# Designing a minibinder against a BrnT family toxin

A phenylalanine on a beta strand marks this site on a bacterial BrnT family toxin. Around it lie leucines, a proline and loops rich in polar and acidic residues.

Target sequence: MKPPRQIFEFDAAKAASNLEKHGVSFAEAMTVFDDALSSTLPDDQRSNDELRFITVGMSSRQRLLFVVYTDTVSSIRIIGARLATATERKQYEET

The starting binder has 64 residues and meets the site mainly with two helices.

Starting sequence: QPLSVPGYEHLMRNLRQLERALLEHLAKKRGEGNTKVAREAEIRIVRTRGKYAVAHREWLEAAA

Here is the predicted structure of the unmutated complex.
Amino acid sequence: MKPPRQIFEFDAAKAASNLEKHGVSFAEAMTVFDDALSSTLPDDQRSNDELRFITVGMSSRQRLLFVVYTDTVSSIRIIGARLATATERKQYEET
Amino acid sequence: QPLSVPGYEHLMRNLRQLERALLEHLAKKRGEGNTKVAREAEIRIVRTRGKYAVAHREWLEAAA
């Protein structure tokens, strides 16, 4: 199933900090949402004021990413992104 | 682009896993009195079940 047209949002300062800290741009993180085989779960640690999600999926640069976000039907707001850990990669590969 | 049969099976497993995690999250948030996040989880559960139904239909077509 193809999702509706997606609009991506993010805080520019948070995007810059994320790139500096993790080596992952939010532009790359956006491409994870084109991976039909990505795995998504609610983010129990960060879902106090709004429901947040974690998606583990392959980026356009062929890197497995861990992306924290929230969404509406037509909009995704990226909160953070990093490389997946070895454990998360193993889980992705064992689908 | 349509997925392969194993691709749809993978997608369906991921959607089932998400639904199960959302149901657990919903119960937790209701128990905490967090009605806003609980309602958001309810909405996402409905959406996830819909995505599964579509994926299942597409899986049947790919398998034919």

All structures and binding outcomes described here are computed, not measured. Each round makes substitutions in the baseline, the best design so far, and is compared with it.

1. What do N14D and R47A do together? They make the design far less likely to bind, by the model. In the baseline, Asn14 on helix 1 hydrogen-bonds to the backbone of target Leu37 and Ser38, and Arg47 on helix 2 forms a salt bridge with target Asp71. The variant cannot be placed reliably. Aspartate lacks the amide's hydrogen-bond donor and alanine has no charge, so either loss could be responsible.

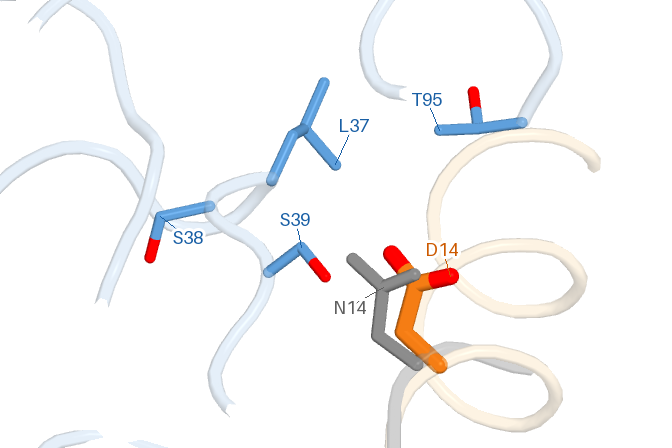
N14D is overlaid on the baseline pose near target Leu37, Ser38 and Ser39, with the old side chain gray, the new one orange and target residues blue. Dashes in these pictures mark polar contacts in a single prediction; the text counts only contacts that most of the models share.

2. How does the design fare with A21N and R44K? It is predicted to bind far worse, with no trustworthy arrangement on the target. Binder Ala21 rests against target Pro42, where asparagine may be too large or polar. Binder Arg44 lies across target Leu51 and Phe53 and engages both the backbone and charge of Asp71. Lysine keeps the charge but may not reproduce that geometry.

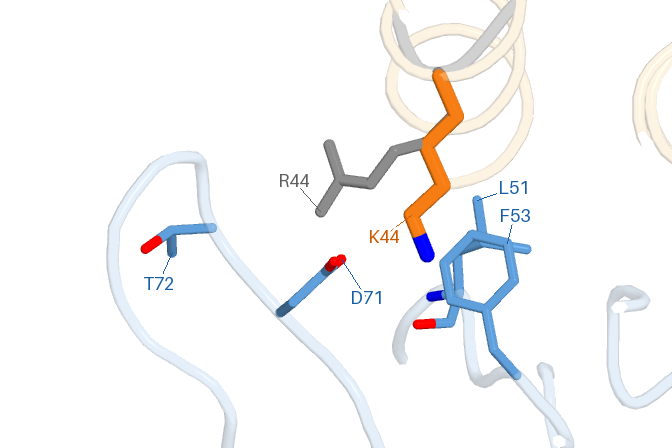
R44K is overlaid on the baseline pose beside target Leu51, Phe53 and Asp71.

3. What follows from N34H in the connecting loop and K36D on helix 2? The variant is expected to be a much weaker binder. Binder Asn34 and Lys36 hydrogen-bond to the backbone of target Asn48 and Asp49, respectively. His34 merely leans on Asn48, Asp36 makes no lasting contact, and binder Lys29 loses its bond to the target's Ser47 backbone. This acidic target loop may also repel the new aspartate.

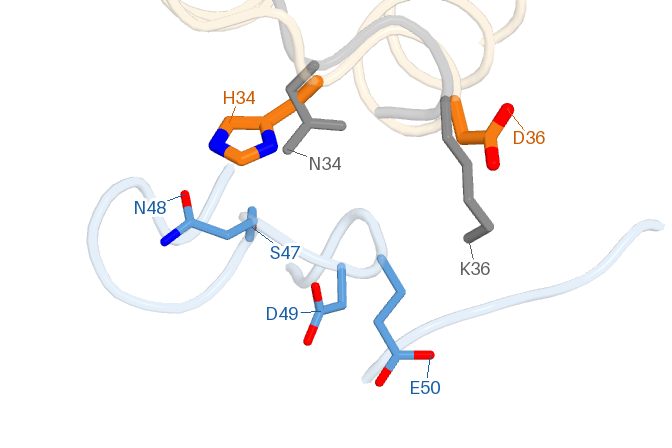
N34H and K36D are shown with target Ser47, Asn48, Asp49 and Glu50.

4. Does V54L, farther along helix 2, make a difference? Predicted binding is about the same, and the baseline stays. Neither valine nor leucine holds a contact with the target here, which probably explains the indifference. Binder Arg44 loses its bond to the backbone of target Asp71 at no evident cost.

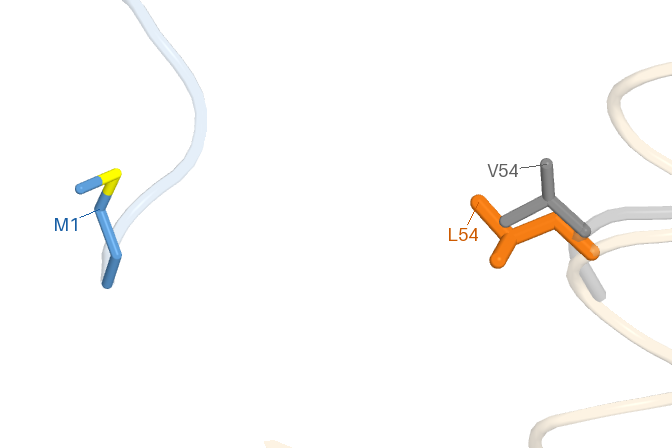
V54L is shown with target Met1.

5. What happens with L22F and K36E? The pair underperforms badly in silico and yields no reliable complex. Leu22 on binder helix 1 fits against target Pro42 and Phe53, a space that may not accept a rigid aromatic ring. Binder Glu36 would again bring negative charge near target Asp49 and Glu50. The two effects cannot be separated.

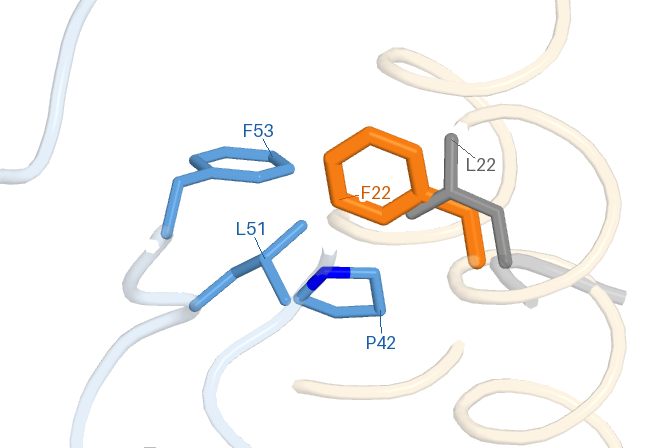
L22F is overlaid on the baseline pose beside target Pro42, Leu51 and Phe53.

6. How do L22Y and E40L compare with the baseline? They are expected to reduce affinity greatly, and the binder's placement becomes uncertain. Tyrosine would bring bulk and a hydroxyl to the nonpolar patch of target Pro42 and Phe53. On helix 2, Glu40 both touches target Leu51 and hydrogen-bonds to its backbone, a bond that a leucine side chain cannot make.

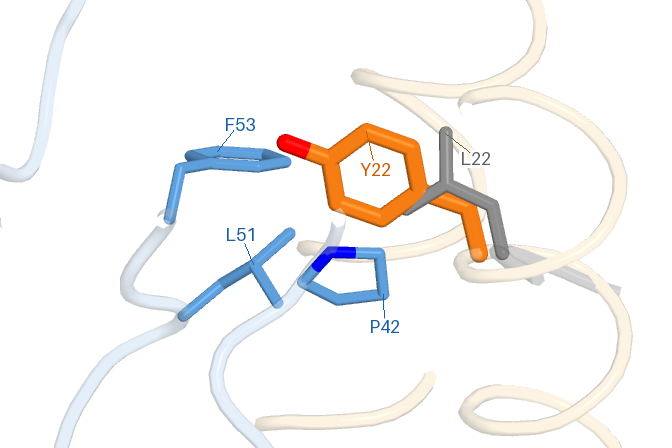
L22Y is overlaid on the baseline pose with target Pro42, Leu51 and Phe53.

7. What does H10R do early in helix 1? It is predicted to bind better and becomes the baseline. His10 contacts target Leu37 and Thr95, with a hydrogen bond to the latter. Arg10 gives up that bond but keeps both contacts, and it also lies against target Tyr92 and bonds to its backbone. The longer side chain, tipped with hydrogen-bond donors, seems to reach surface that histidine cannot.

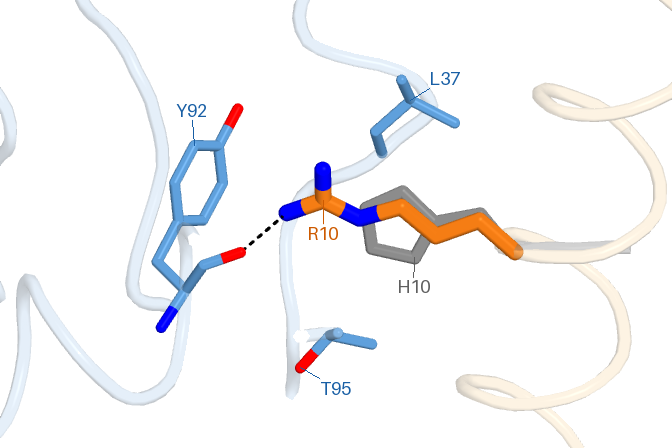
H10R is shown with target Leu37, Tyr92 and Thr95.

8. What is the effect of L3V with H25K? By the model, binding becomes far less likely. Leu3, in the binder's opening loop, touches target Ala36. His25 on helix 1 sits among target Pro42, Asp44 and Leu51 and hydrogen-bonds to Asp44. No dependable structure emerges for the variant, but valine may reach less well, or flexible lysine may fit this partly nonpolar spot poorly despite the nearby acid.

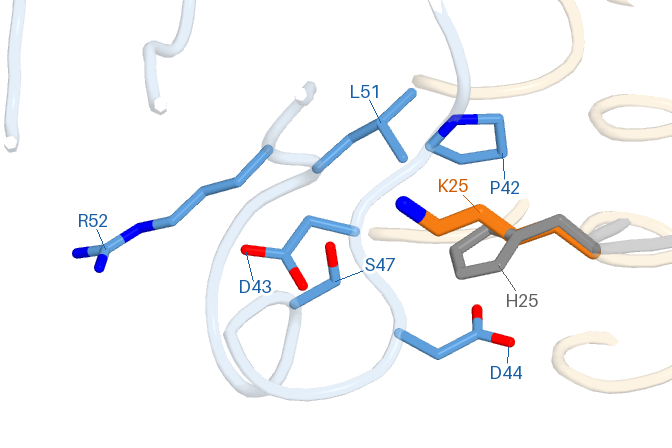
H25K is overlaid on the baseline pose near target Pro42, Asp44, Ser47 and Leu51.

9. Where do L11M and H25D leave the design? It is expected to be a weaker binder. Position 11 on helix 1 only skims the target with either residue. Asp25 loses the histidine's contacts with target Pro42 and Asp44, while binder Lys29 and Asn34 lose their bonds to the backbone of target Ser47 and Asn48. Repulsion from Asp44 is a plausible cause, and new contacts with target Val73 do not compensate.

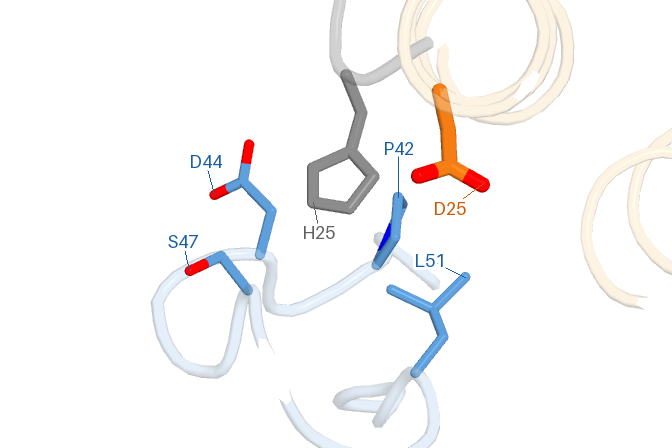
H25D is shown with target Pro42, Asp44, Ser47 and Leu51.

10. What comes of Q17R and H25L, both on helix 1? The pair outperforms the baseline in silico, and both are carried forward. Arg17 keeps the glutamine's contact with target Leu41 and adds a hydrogen bond to Ser39. Leu25 lies against target Pro42 and Asp44 without the histidine's hydrogen bond, suggesting that an uncharged side chain of suitable shape is enough there. Either substitution could supply the gain.

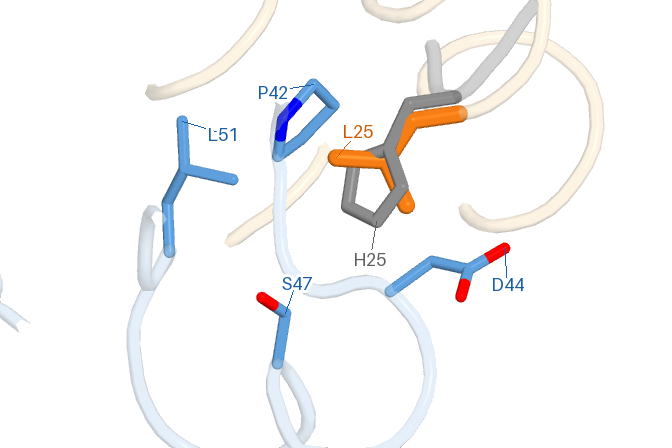
H25L is shown among target Pro42, Asp44, Ser47 and Leu51.

11. How does the model respond to L3I and R17Y? It predicts worse binding. Ile3 touches target Ala36 just as leucine does. Tyr17, however, loses the arginine's bond to target Ser39 and only grazes Leu41, while binder Leu25 slips off target Pro42. The contacts point toward position 17, although it is not tested alone.

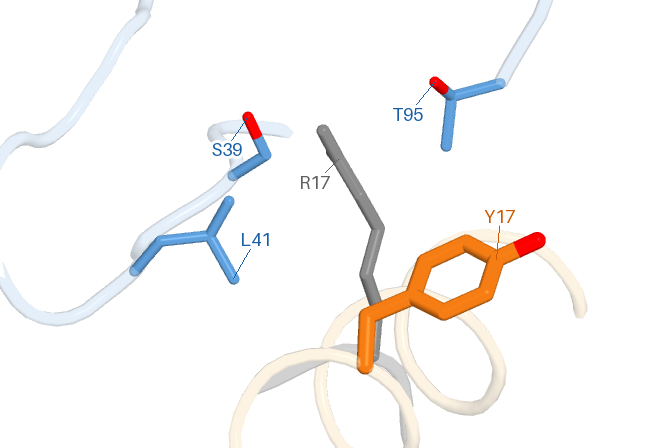
R17Y is shown with target Ser39, Leu41 and Thr95.

12. What if two glutamines enter, as L22Q and E40Q? The variant underperforms in silico. Gln40 preserves the glutamate's contact and backbone bond with target Leu51. Gln22 scarcely meets target Pro42 and Phe53, where leucine sits closely. A polar amide is probably a poor partner for those two nonpolar rings.

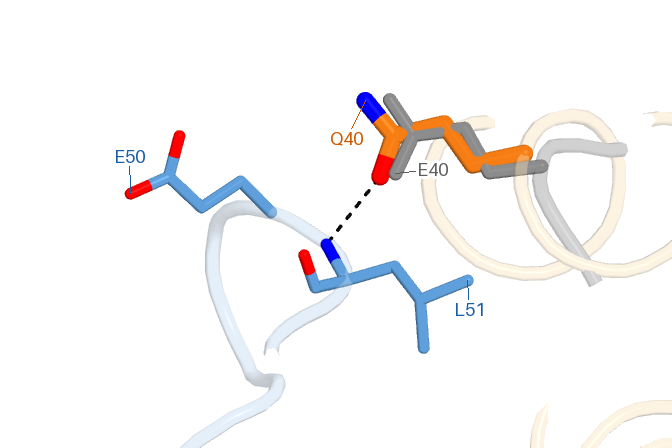
E40Q is shown with target Glu50 and Leu51.

13. What results from R10Y and V37G? Affinity is expected to fall sharply, and the model finds no convincing way to seat the binder. Tyrosine may be unable to copy the bond from Arg10 to the backbone of target Tyr92. Glycine removes the side chain with which Val37 touches target Ser47, Glu50 and Leu51, and it may also loosen helix 2.

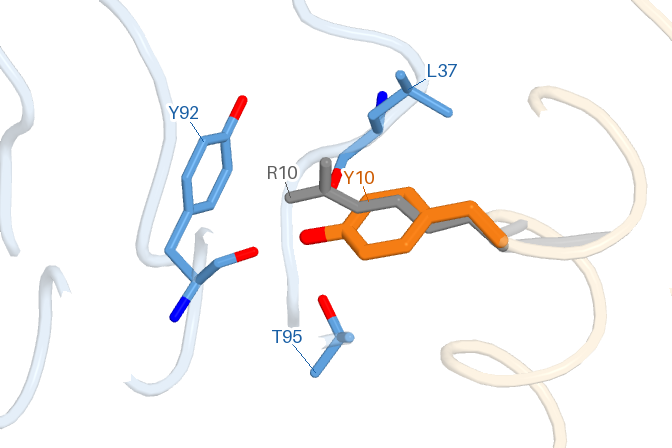
R10Y is overlaid on the baseline pose near target Leu37, Tyr92 and Thr95.

14. How do L11Q and R44Q affect the design? They are expected to enhance affinity, and both join the baseline. Where Leu11 only brushes the target, Gln11 hydrogen-bonds to the backbone of Ala36. Gln44 stays against target Leu51 and Phe53 and trades the salt bridge with Asp71 for a bond to its backbone. Binder Arg47 still pairs with that aspartate and now touches target Val73. Both amides appear to suit exposed backbone, but their separate shares are unknown.

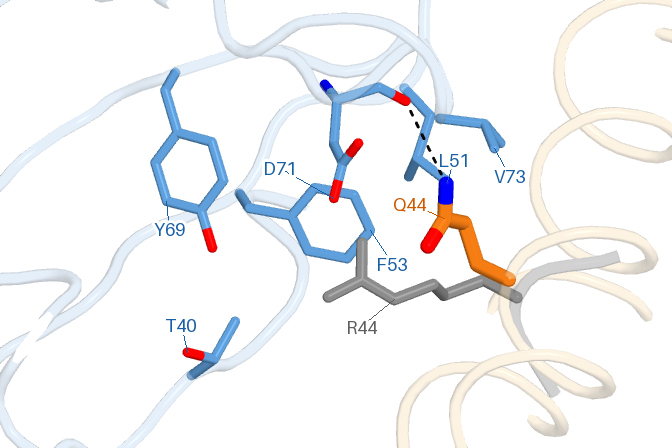
R44Q is shown with target Leu51, Phe53, Asp71 and Val73.

15. What does E40Q do by itself? The design is about as likely to bind, by the model, so Glu40 stays. Both residues contact target Leu51 and bond to its backbone, so the charge seems dispensable. Although the baseline has since changed, this suggests that L22Q causes the loss in round 12.

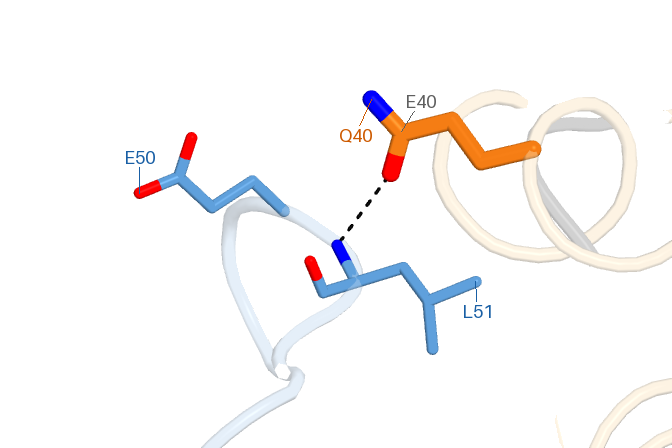
E40Q is shown beside target Glu50 and Leu51.

16. What about R17S with Q44L? This design is predicted to bind worse. The short Ser17 loses the bond to target Ser39. Leu44 touches target Leu51, Phe53, Asp71 and Val73 but cannot bond to the Asp71 backbone, and binder Gln11 loses its bond to target Ala36. Wider nonpolar contact at position 44 apparently fails to offset the combined losses.

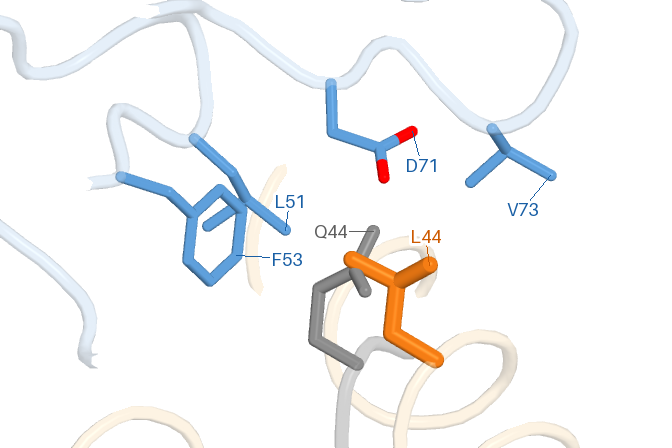
Q44L is shown with target Leu51, Phe53, Asp71 and Val73.

17. How do Q1P and K36A perform? They roughly match the baseline in silico and are not kept. The binder's first residue has no stable target contact in either form. Ala36 gives up the lysine's bond to the backbone of target Asp49, so that bond seems optional. The losses in rounds 3 and 5 therefore more likely reflect the added negative charge, the accompanying substitutions, or both.

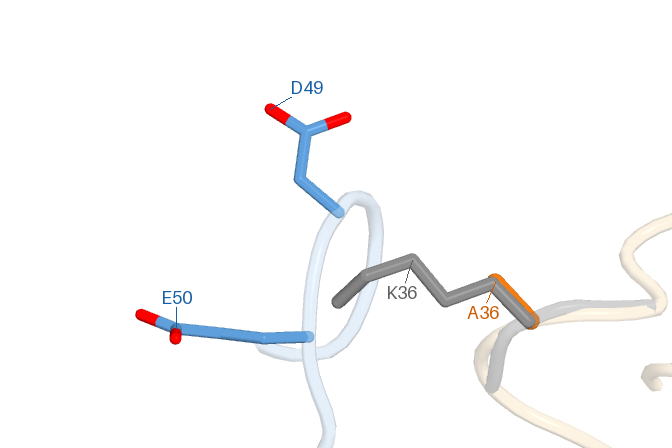
K36A is shown with target Asp49 and Glu50.

The best design comes from round 14 and carries H10R, L11Q, Q17R, H25L and R44Q. It is predicted to bind far better than the starting design, with a confidently modelled interface.

Final sequence: QPLSVPGYERQMRNLRRLERALLELLAKKRGEGNTKVAREAEIQIVRTRGKYAVAHREWLEAAA

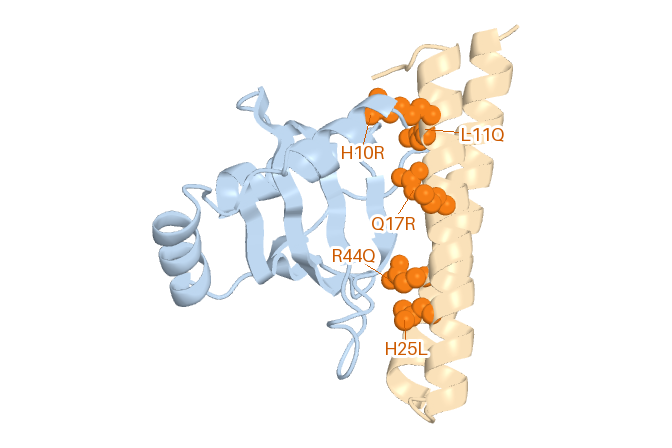
The whole final complex shows the target in pale blue and the binder in pale orange, with side chains that differ from the start as orange spheres.

The predictions favor a nonpolar center bordered by hydrogen bonds, many of them to target backbone. Binder Leu18, Ala21, Leu22 and Leu25 cover the strand surface around target Pro42 and Phe53, while Val37 meets target Leu51. Earlier on helix 1, hydrogen-bond donors are favored: Arg10 for target Tyr92, Gln11 for Ala36, Asn14 for Leu37 and Ser38, and Arg17 for Ser39. On helix 2, side chains that both rest on the target and bond to its backbone do well, namely glutamate or glutamine at 40 and glutamine at 44, with Arg47 supplying charge for target Asp71. Binder positions 1 and 54 tolerate the changes tried.

The predictions disfavor aromatic or polar residues at binder position 22, either charge at 25, acids at 36, glycine at 37, and substitutions that remove the hydrogen bonds at 10, 14 or 17. These cautions come from paired substitutions, so each is less certain than the predicted benefit of arginine at 10, which is tested alone.